Scientist: The target is the DNA mismatch repair protein MutH from Pseudomonadota: MIERHLGAEAGSRPEQDFLHLGIELKTIPLSHSGAPLESTFVSVAPLTGISGLKWEECHVRQKLSRVLWIPVEGEREIPLSDRHVGVPLLWSPNQEQEQLLRNDWEELMEMIVLGRINEISARHGEVMQIRPKAANSKALTDAFGESGKSIKTLPRGFYLRSSFTKQILLSALQAED

The starting minibinder is: SQEALYRFLINMFKRPFGVNLSDTFEEAIEKIARGYKERGIPISDENVITLAELFEYAKEKLQ

Predicted complex (target, then binder):
């Protein structure tokens, strides 16, 4: 994945075009009551080459620094062509939100560095979790095992919990900046 | 697809705010600001301008 914040090249990919303005675009499917139906992908989780990586410079922080949330009707029975788009909500983490994200990122990355990638489960992370990427990809990737040896495992991504995105949406609809 | 994304963005501004491809940058700003105000959703002037810039970017890419 190429990020404009990291000197990504201009191209035809949609993410690169919005990085020109420093904005990450994220759709969020909602139930008819306005609740997020899914967790939200943030970025690929690096499983190797992570020595010395700091929160202040990681892709998760960069991708979440300025987000345009685009609510969409997400009920399964609604045909895709009929789904309405709600009012976009421009968001950046406040201090409390950033601290929660940082804590989760640091704890999850420490597990990866210690060779515990296969122990990370849905219970880890308060507002953000690591999950295998849902995909048609069957390619395994390298990661550290507990013995210090390289192992093969499924690629992982950072995802925001739906409870956190719900909190973001509710605060954006009610709060003053 | 890239073209589909830009059309999605145009519709994202068109439907809730009434912003059209023929609008000037200032007209888009006014419509976006009014749309947020009418809905009671707080937004800063800087963020209204940022959204208008996003609309202009999408419009230019579809030309």
């Amino acid at each position: 994945m190429i990020e404009r914040h990291l000197g990504a090249e201009a191209g035809s990919r949609p993410e690169q075009d919005f990085l020109h303005l420093g904005i990450e675009l994220k759709t969020i499917p909602l139930s008819h009551s306005g609740a997020p139906l899914e967790s939200t992908f943030v970025s690929v989780a690096p499983l190797t080459g992570i020595s010395g990586l700091k929160w202040e410079e990681c892709h998760v922080r960069q991708k979440l620094s300025r987000v345009l949330w685009i609510p969409v009707e997400g009920e399964r029975e609604i045909p895709l062509s009929d789904r309405h788009v709600g009012v976009p909500l421009l968001w950046s983490p406040n201090q409390e939100q950033e601290q929660l994200l940082r804590n989760d990122w640091e704890e999850l990355m420490e597990m990866i560095v210690l060779g515990r990638i296969n122990e990370i489960s849905a219970r880890h992370g308060e507002v953000m979790q690591i999950r295998p990427k849902a995909a048609n990809s069957k390619a395994l990737t390298d990661a550290f095992g507990e013995s210090g040896k390289s192992i093969k495992t499924l690629p992982r991504g950072f995802y925001l919990r739906s409870s956190f995105t719900k909190q973001i949406l509710l605060s954006a609809l009610q709060a003053e900046d | 697809s890239q073209e589909a994304l830009y059309r999605f963005l145009i519709n994202m501004f068109k439907r809730p705010f009434g912003v059209n491809l023929s609008d000037t940058f200032e007209e888009a700003i006014e419509k976006i600001a009014r749309g947020y105000k009418e809905r009671g959703i707080p937004i800063s002037d800087e963020n209204v301008i940022t959204l208008a810039e996003l609309f202009e970017y999408a419009k230019e890419k579809l030309q």

Colleague: All structures and binding effects here come from computation, not measurement.

Scientist: What does the swap Tyr57Asp do in the binder's helix 3?

Colleague: Predicted affinity is essentially unchanged. Tyrosine lies against the target's Asp17 and hydrogen-bonds to it, whereas aspartate touches the target's His20. The template, meaning the best design so far, remains the starting sequence.

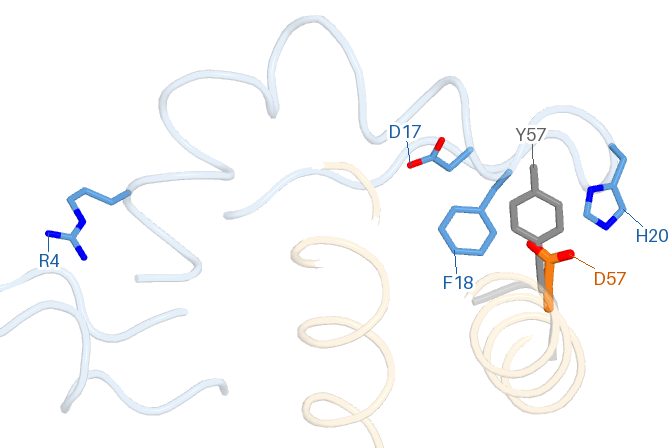
Tyr57Asp near the target's Asp17 and His20, with the old side chain gray, the new one orange and target residues blue. The close-ups each come from a single predicted structure, whose polar contacts are dashed; a bond that most other predictions lack is treated as absent in the text.

Scientist: And Arg15Gln, in helix 1?

Colleague: The modelled interface improves. Arginine has no stable partner, but glutamine's amide hydrogen-bonds to the backbone of the target's Val85, plausibly securing that loop. The binder's neighboring Pro16 also gains contact with the target's Val87. This mutant becomes the template.

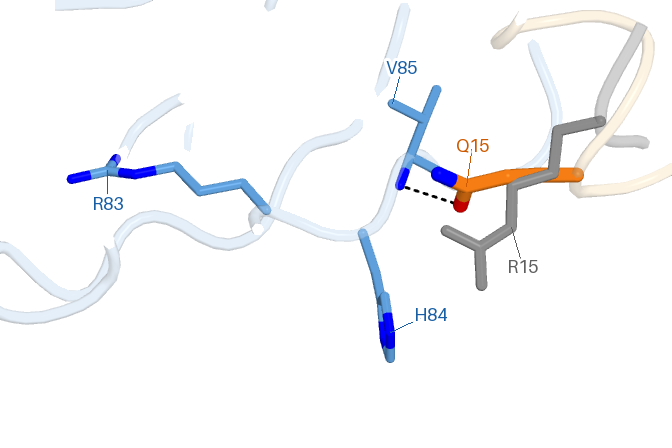
Arg15Gln beside the target's Arg83, His84 and Val85.

Scientist: What about Phe17Trp/Tyr57Phe, in helices 1 and 3?

Colleague: Predicted affinity falls. Phenylalanine at 17 covers the target's Val87 and Pro88, while the bulkier tryptophan keeps only Pro88. Position 57 retains the target's His20 but loses Phe18. Either loss of packing could be responsible.

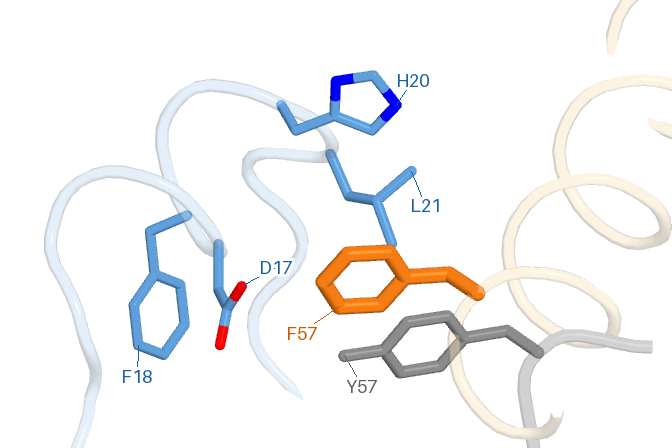
Tyr57Phe with the target's Phe18 and His20.

Scientist: How does Pro16Asn/Glu53Arg fare, in the same helices?

Colleague: Predicted affinity rises sharply, making this the template. Proline simply rests on the target's Val87, whereas asparagine, both a donor and an acceptor, hydrogen-bonds to the backbone of Val85, Gly86 and Val87. Position 53 only grazes the target's Leu21 either way. Asn16 offers the likelier explanation, but the swaps are not separated.

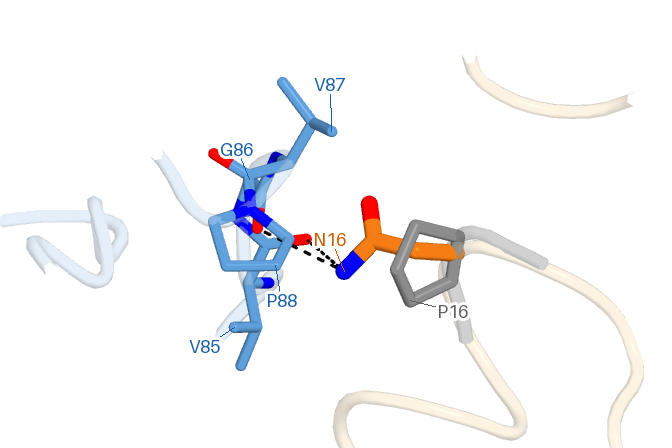
Pro16Asn alongside the target's Val85 through Pro88.

Scientist: What happens with Tyr57Glu?

Colleague: The modelled interface holds level, so the template stays. Glutamate trades contact with the target's Phe18 for Leu19 and hydrogen-bonds to the backbone of His20, perhaps compensating for the missing ring.

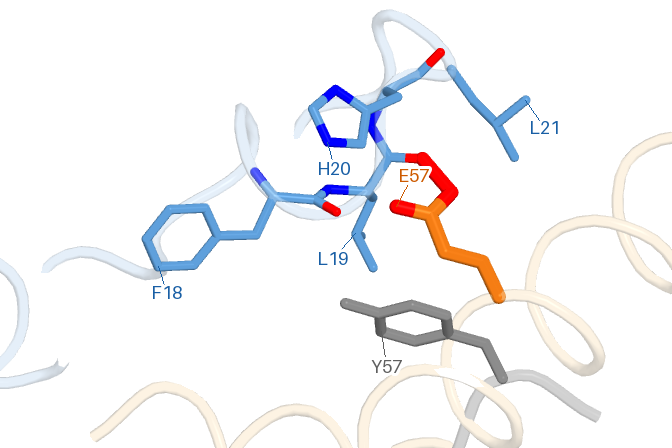
Tyr57Glu near the target's Phe18, Leu19 and His20.

Scientist: And Phe8Trp, in helix 1?

Colleague: It is predicted to impair binding. Phenylalanine nestles among the target's Ile2, Leu6, Thr27, Ile70, Val72 and Val85. Tryptophan loses Ile2 and Val72, and the binder's Gln15 lets go of Val85. The larger ring probably fits this mostly hydrophobic pocket less well.

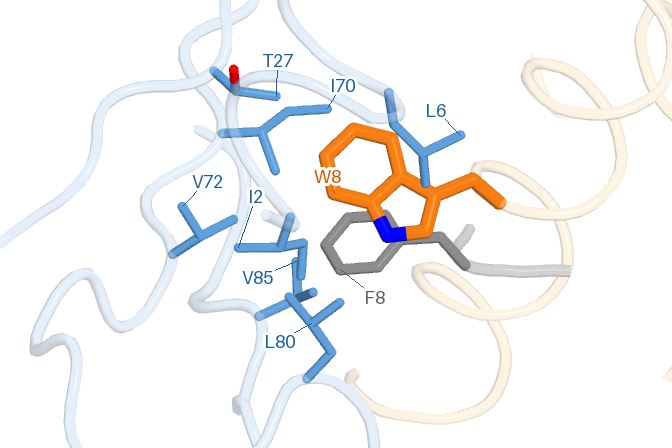
Phe8Trp among the target's Ile2, Ile70, Val72 and Val85.

Scientist: What of Tyr36Phe/Ile41Val, in helix 2 and the following loop?

Colleague: The modelled interface deteriorates. Phenylalanine still meets the target's Val87, but lacks the hydroxyl that bonds to the backbone of Pro88. Valine, like isoleucine, touches the target's Leu173. The missing hydrogen bond is the visible suspect, though shortening position 41 may contribute.

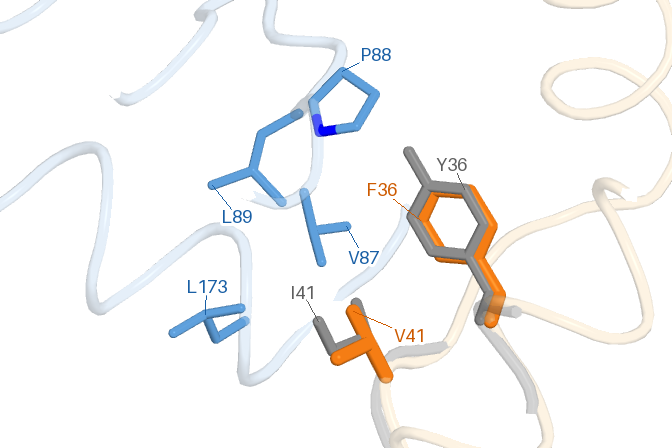
Tyr36Phe/Ile41Val with the target's Val87, Pro88 and Leu173.

Scientist: How about Asn16Tyr/Leu54Val, in helices 1 and 3?

Colleague: Predicted affinity falls steeply. Tyrosine lies along the target's loop and keeps the backbone bond to Val85, but forfeits those to Gly86 and Val87. The binder's Gln15 loses its bond too. At 54, the shorter valine reaches the target's Phe18 but no longer Leu21, so both polar and hydrophobic losses may matter.

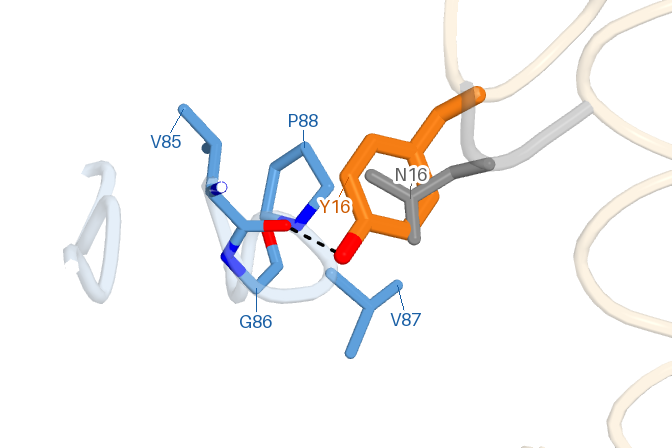
Asn16Tyr beside the target's Val85, Gly86 and Val87.

Scientist: What does Pro42Lys do in the loop before helix 3?

Colleague: It makes little difference to predicted binding. Both residues merely brush the target's C-terminal end. The binder's Thr50 gains contact with the target's Arg66, while Gln15 releases the target's Val85. The swap is not kept.

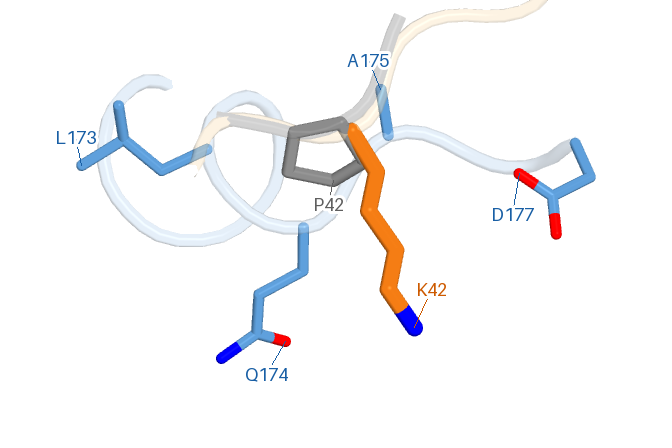
Pro42Lys near the target's Leu173, Gln174 and Asp177.

Scientist: And Asn47Asp/Tyr57Glu, both in helix 3?

Colleague: This pair is predicted to improve binding and becomes the template. Asparagine hydrogen-bonds to the target's Arg66 and Glu176; aspartate instead forms a salt bridge with Arg66, still touching Leu90. Glu57 hydrogen-bonds to the target's His20, and the binder's Gln2 gains a bond to the target's Asp17. Since Tyr57Glu alone is neutral on the same template, the new charge pair probably drives the gain.

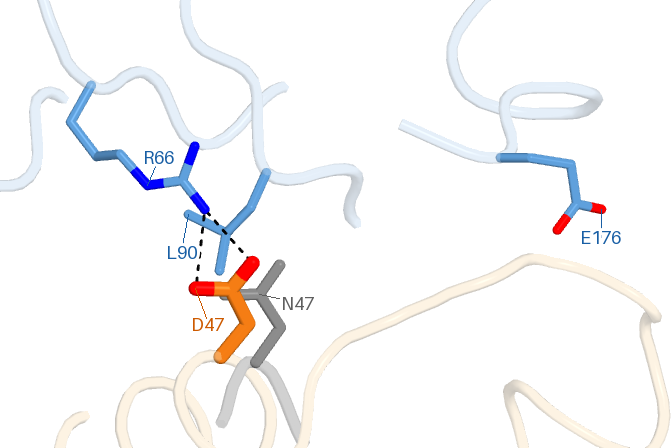
Asn47Asp with the target's Arg66, Leu90 and Glu176.

Scientist: What comes of Phe17Val/Arg39Met, in helices 1 and 2?

Colleague: The modelled interface deteriorates badly. Valine seems too short to replace phenylalanine against the target's Val87 and Pro88, and the binder's Phe8 loses part of its pocket. Methionine preserves arginine's contact with the target's Val87, which points toward position 17 without isolating it.

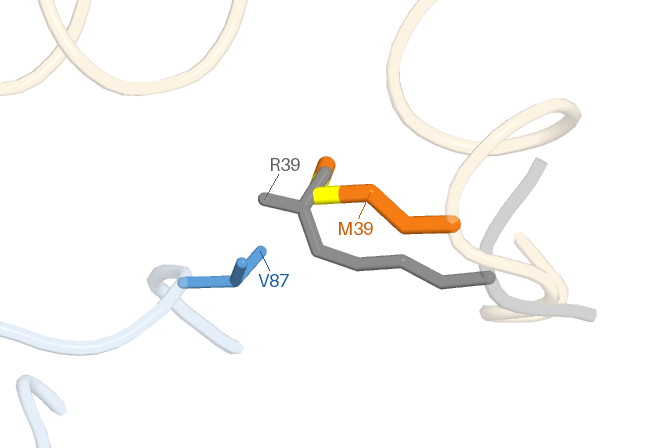
Arg39Met next to the target's Val87.

Scientist: And Gln15Ser/Leu51Ser, in helices 1 and 3?

Colleague: Predicted affinity falls. Serine at 15 loses the backbone bond to the target's Val85. Leucine at 51 sits against the target's Leu68 and Leu90, whereas serine scarcely reaches Leu90. A small polar group probably suits that greasy patch poorly, though either swap could carry the cost.

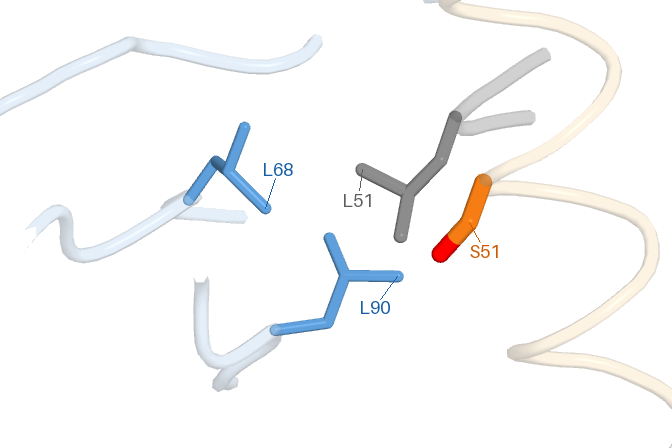
Leu51Ser facing the target's Leu68 and Leu90.

Scientist: What about Arg39Lys alone?

Colleague: Predicted affinity holds steady, and the template stands. Both long, positive side chains lean on the target's Val87, so arginine's particular head group appears unnecessary.

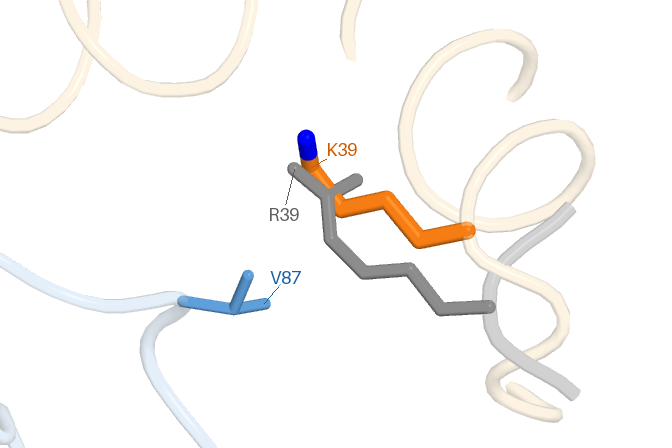
Arg39Lys beside the target's Val87.

Scientist: How does the Phe8His/Pro42Asp mutant do?

Colleague: It is predicted to impair binding severely. The smaller, more polar histidine makes no lasting contact in the target's pocket of Thr27, Ile70, Val72 and Val85. Aspartate loses proline's contact with the target's Ala175, and the binder's adjacent Ile41 comes away from the target's Leu89 and Leu173. Both sites may contribute.

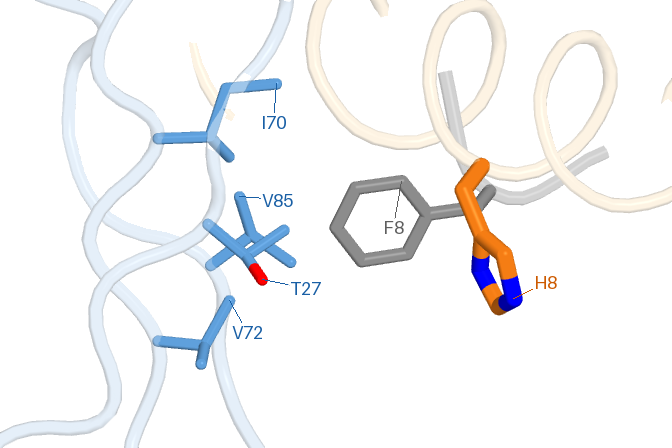
Phe8His with the target's Thr27, Ile70, Val72 and Val85.

Scientist: And Gln2Arg/Arg53Lys, in helices 1 and 3?

Colleague: The modelled interface is about as good as before, so neither is adopted. Arginine at 2 only skims the target's Asp17 and Phe18, giving up glutamine's apparently dispensable bond to Asp17. Lysine at 53 maintains contact with the target's Leu21.

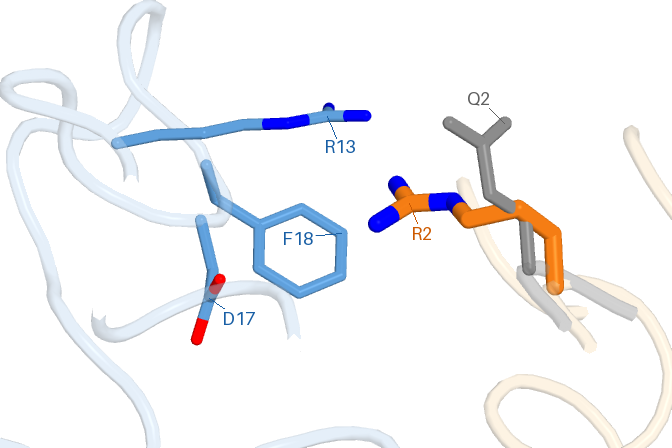
Gln2Arg near the target's Arg13, Asp17 and Phe18.

Scientist: What happens with Phe17Val/Arg39Phe?

Colleague: Predicted affinity falls a long way. Position 39 still touches the target's Val87, but valine at 17 again loses both Val87 and Pro88, and the binder's Phe8 and Gln15 shed contacts. A similar result with different residues at 39 strengthens the case that the ring at 17 matters.

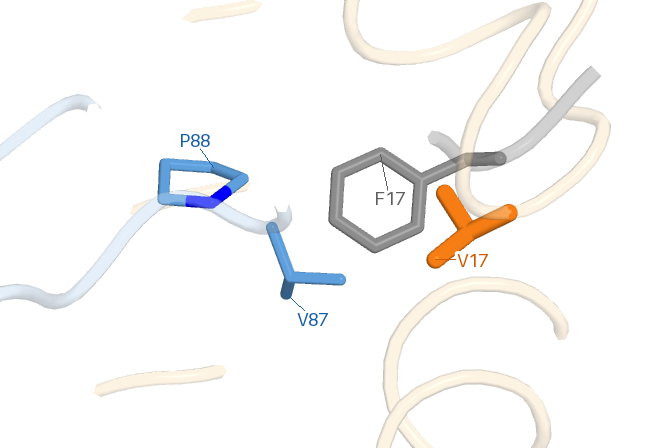
Phe17Val opposite the target's Val87 and Pro88.

Scientist: And Asn20Asp, in the loop after helix 1?

Colleague: Predicted binding hardly moves, leaving the template as it is. Neither residue engages the target consistently, so the added charge presumably has little to act on.

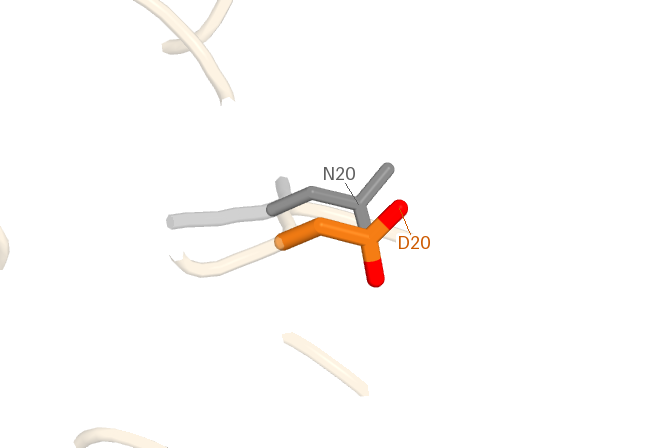
Asn20Asp, with no target residue near enough to draw.

Scientist: What about Pro42Leu/Glu57Thr?

Colleague: There is no appreciable change in predicted affinity, and the template stays. Position 42 moves its contact from the target's Ala175 to Glu176. Threonine, like glutamate, touches the target's Phe18 and hydrogen-bonds to His20, suggesting that 57 needs no negative charge.

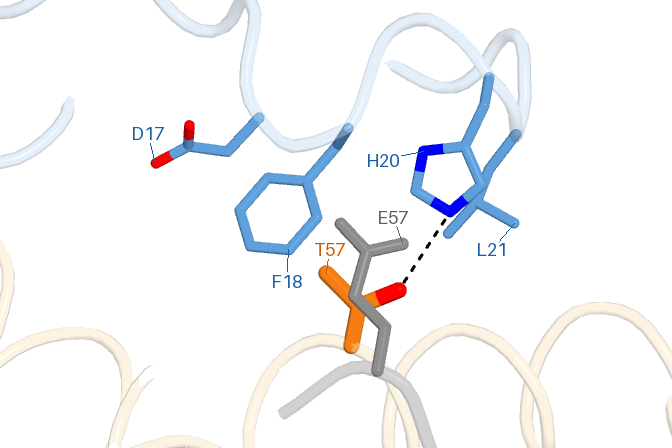
Glu57Thr beside the target's Phe18 and His20.

Scientist: And Met12Phe/Phe17Glu, both in helix 1?

Colleague: The modelled interface deteriorates greatly, and the binder shifts on the target. Flexible methionine reaches the target's Ile70, Val85 and Pro88, while the rigid phenylalanine meets Val87 and Pro88. Glutamate at 17 keeps none of the old ring's contacts, and the binder's Leu5 and Tyr6 leave the target's Phe18. Bulk at 12, charge beside a nonpolar surface at 17, or both could explain it.

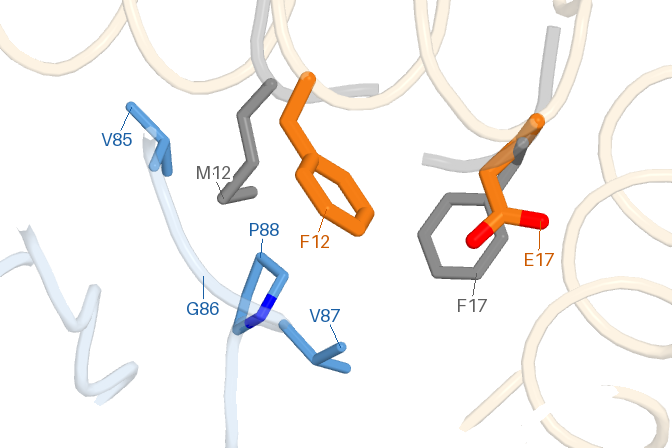
Met12Phe/Phe17Glu by the target's Val85 through Pro88, with the old binder overlaid on the new pose.

Scientist: Which design is best overall?

Colleague: The one carrying Arg15Gln/Pro16Asn/Asn47Asp/Glu53Arg/Tyr57Glu. Its interface is confidently modelled, and its predicted binding is far better than at the start. Its sequence is: SQEALYRFLINMFKQNFGVNLSDTFEEAIEKIARGYKERGIPISDEDVITLARLFEEAKEKLQ

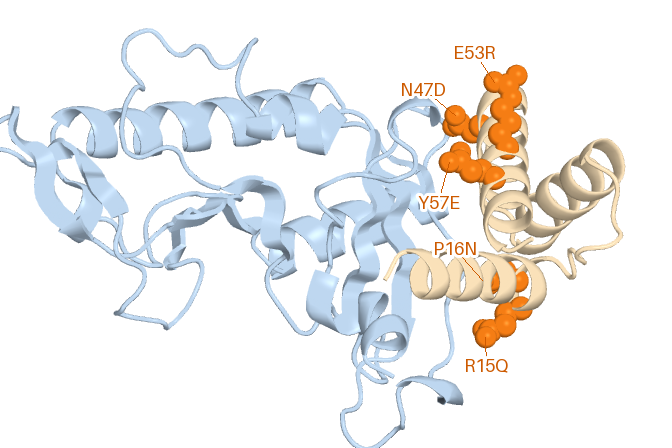
The final complex, with the target pale blue, the binder pale orange and side chains that differ from the start as orange spheres.

Scientist: So what does this target want from a binder?

Colleague: The predictions favor closely fitted hydrophobic side chains: binder Phe8 in the pocket around the target's Ile70 and Val72, Met12 and Phe17 around the target's Pro88, Leu51 on the target's Leu68 and Leu90, and Leu54 on its Phe18 and Leu21. They also favor hydrogen bonds from the binder's Gln15, Asn16 and Tyr36 to the target's backbone from Val85 to Pro88, and an aspartate at 47 facing the target's Arg66. Much of this rests on paired swaps, so individual contributions are uncertain.

Binder positions 2, 20, 42, 53 and 57 appear more forgiving, and 39 accepts lysine. The predictions argue against tryptophan at 8 or 17, small or polar replacements at the hydrophobic positions, a bulky ring at 16, and removing the hydroxyl at 36.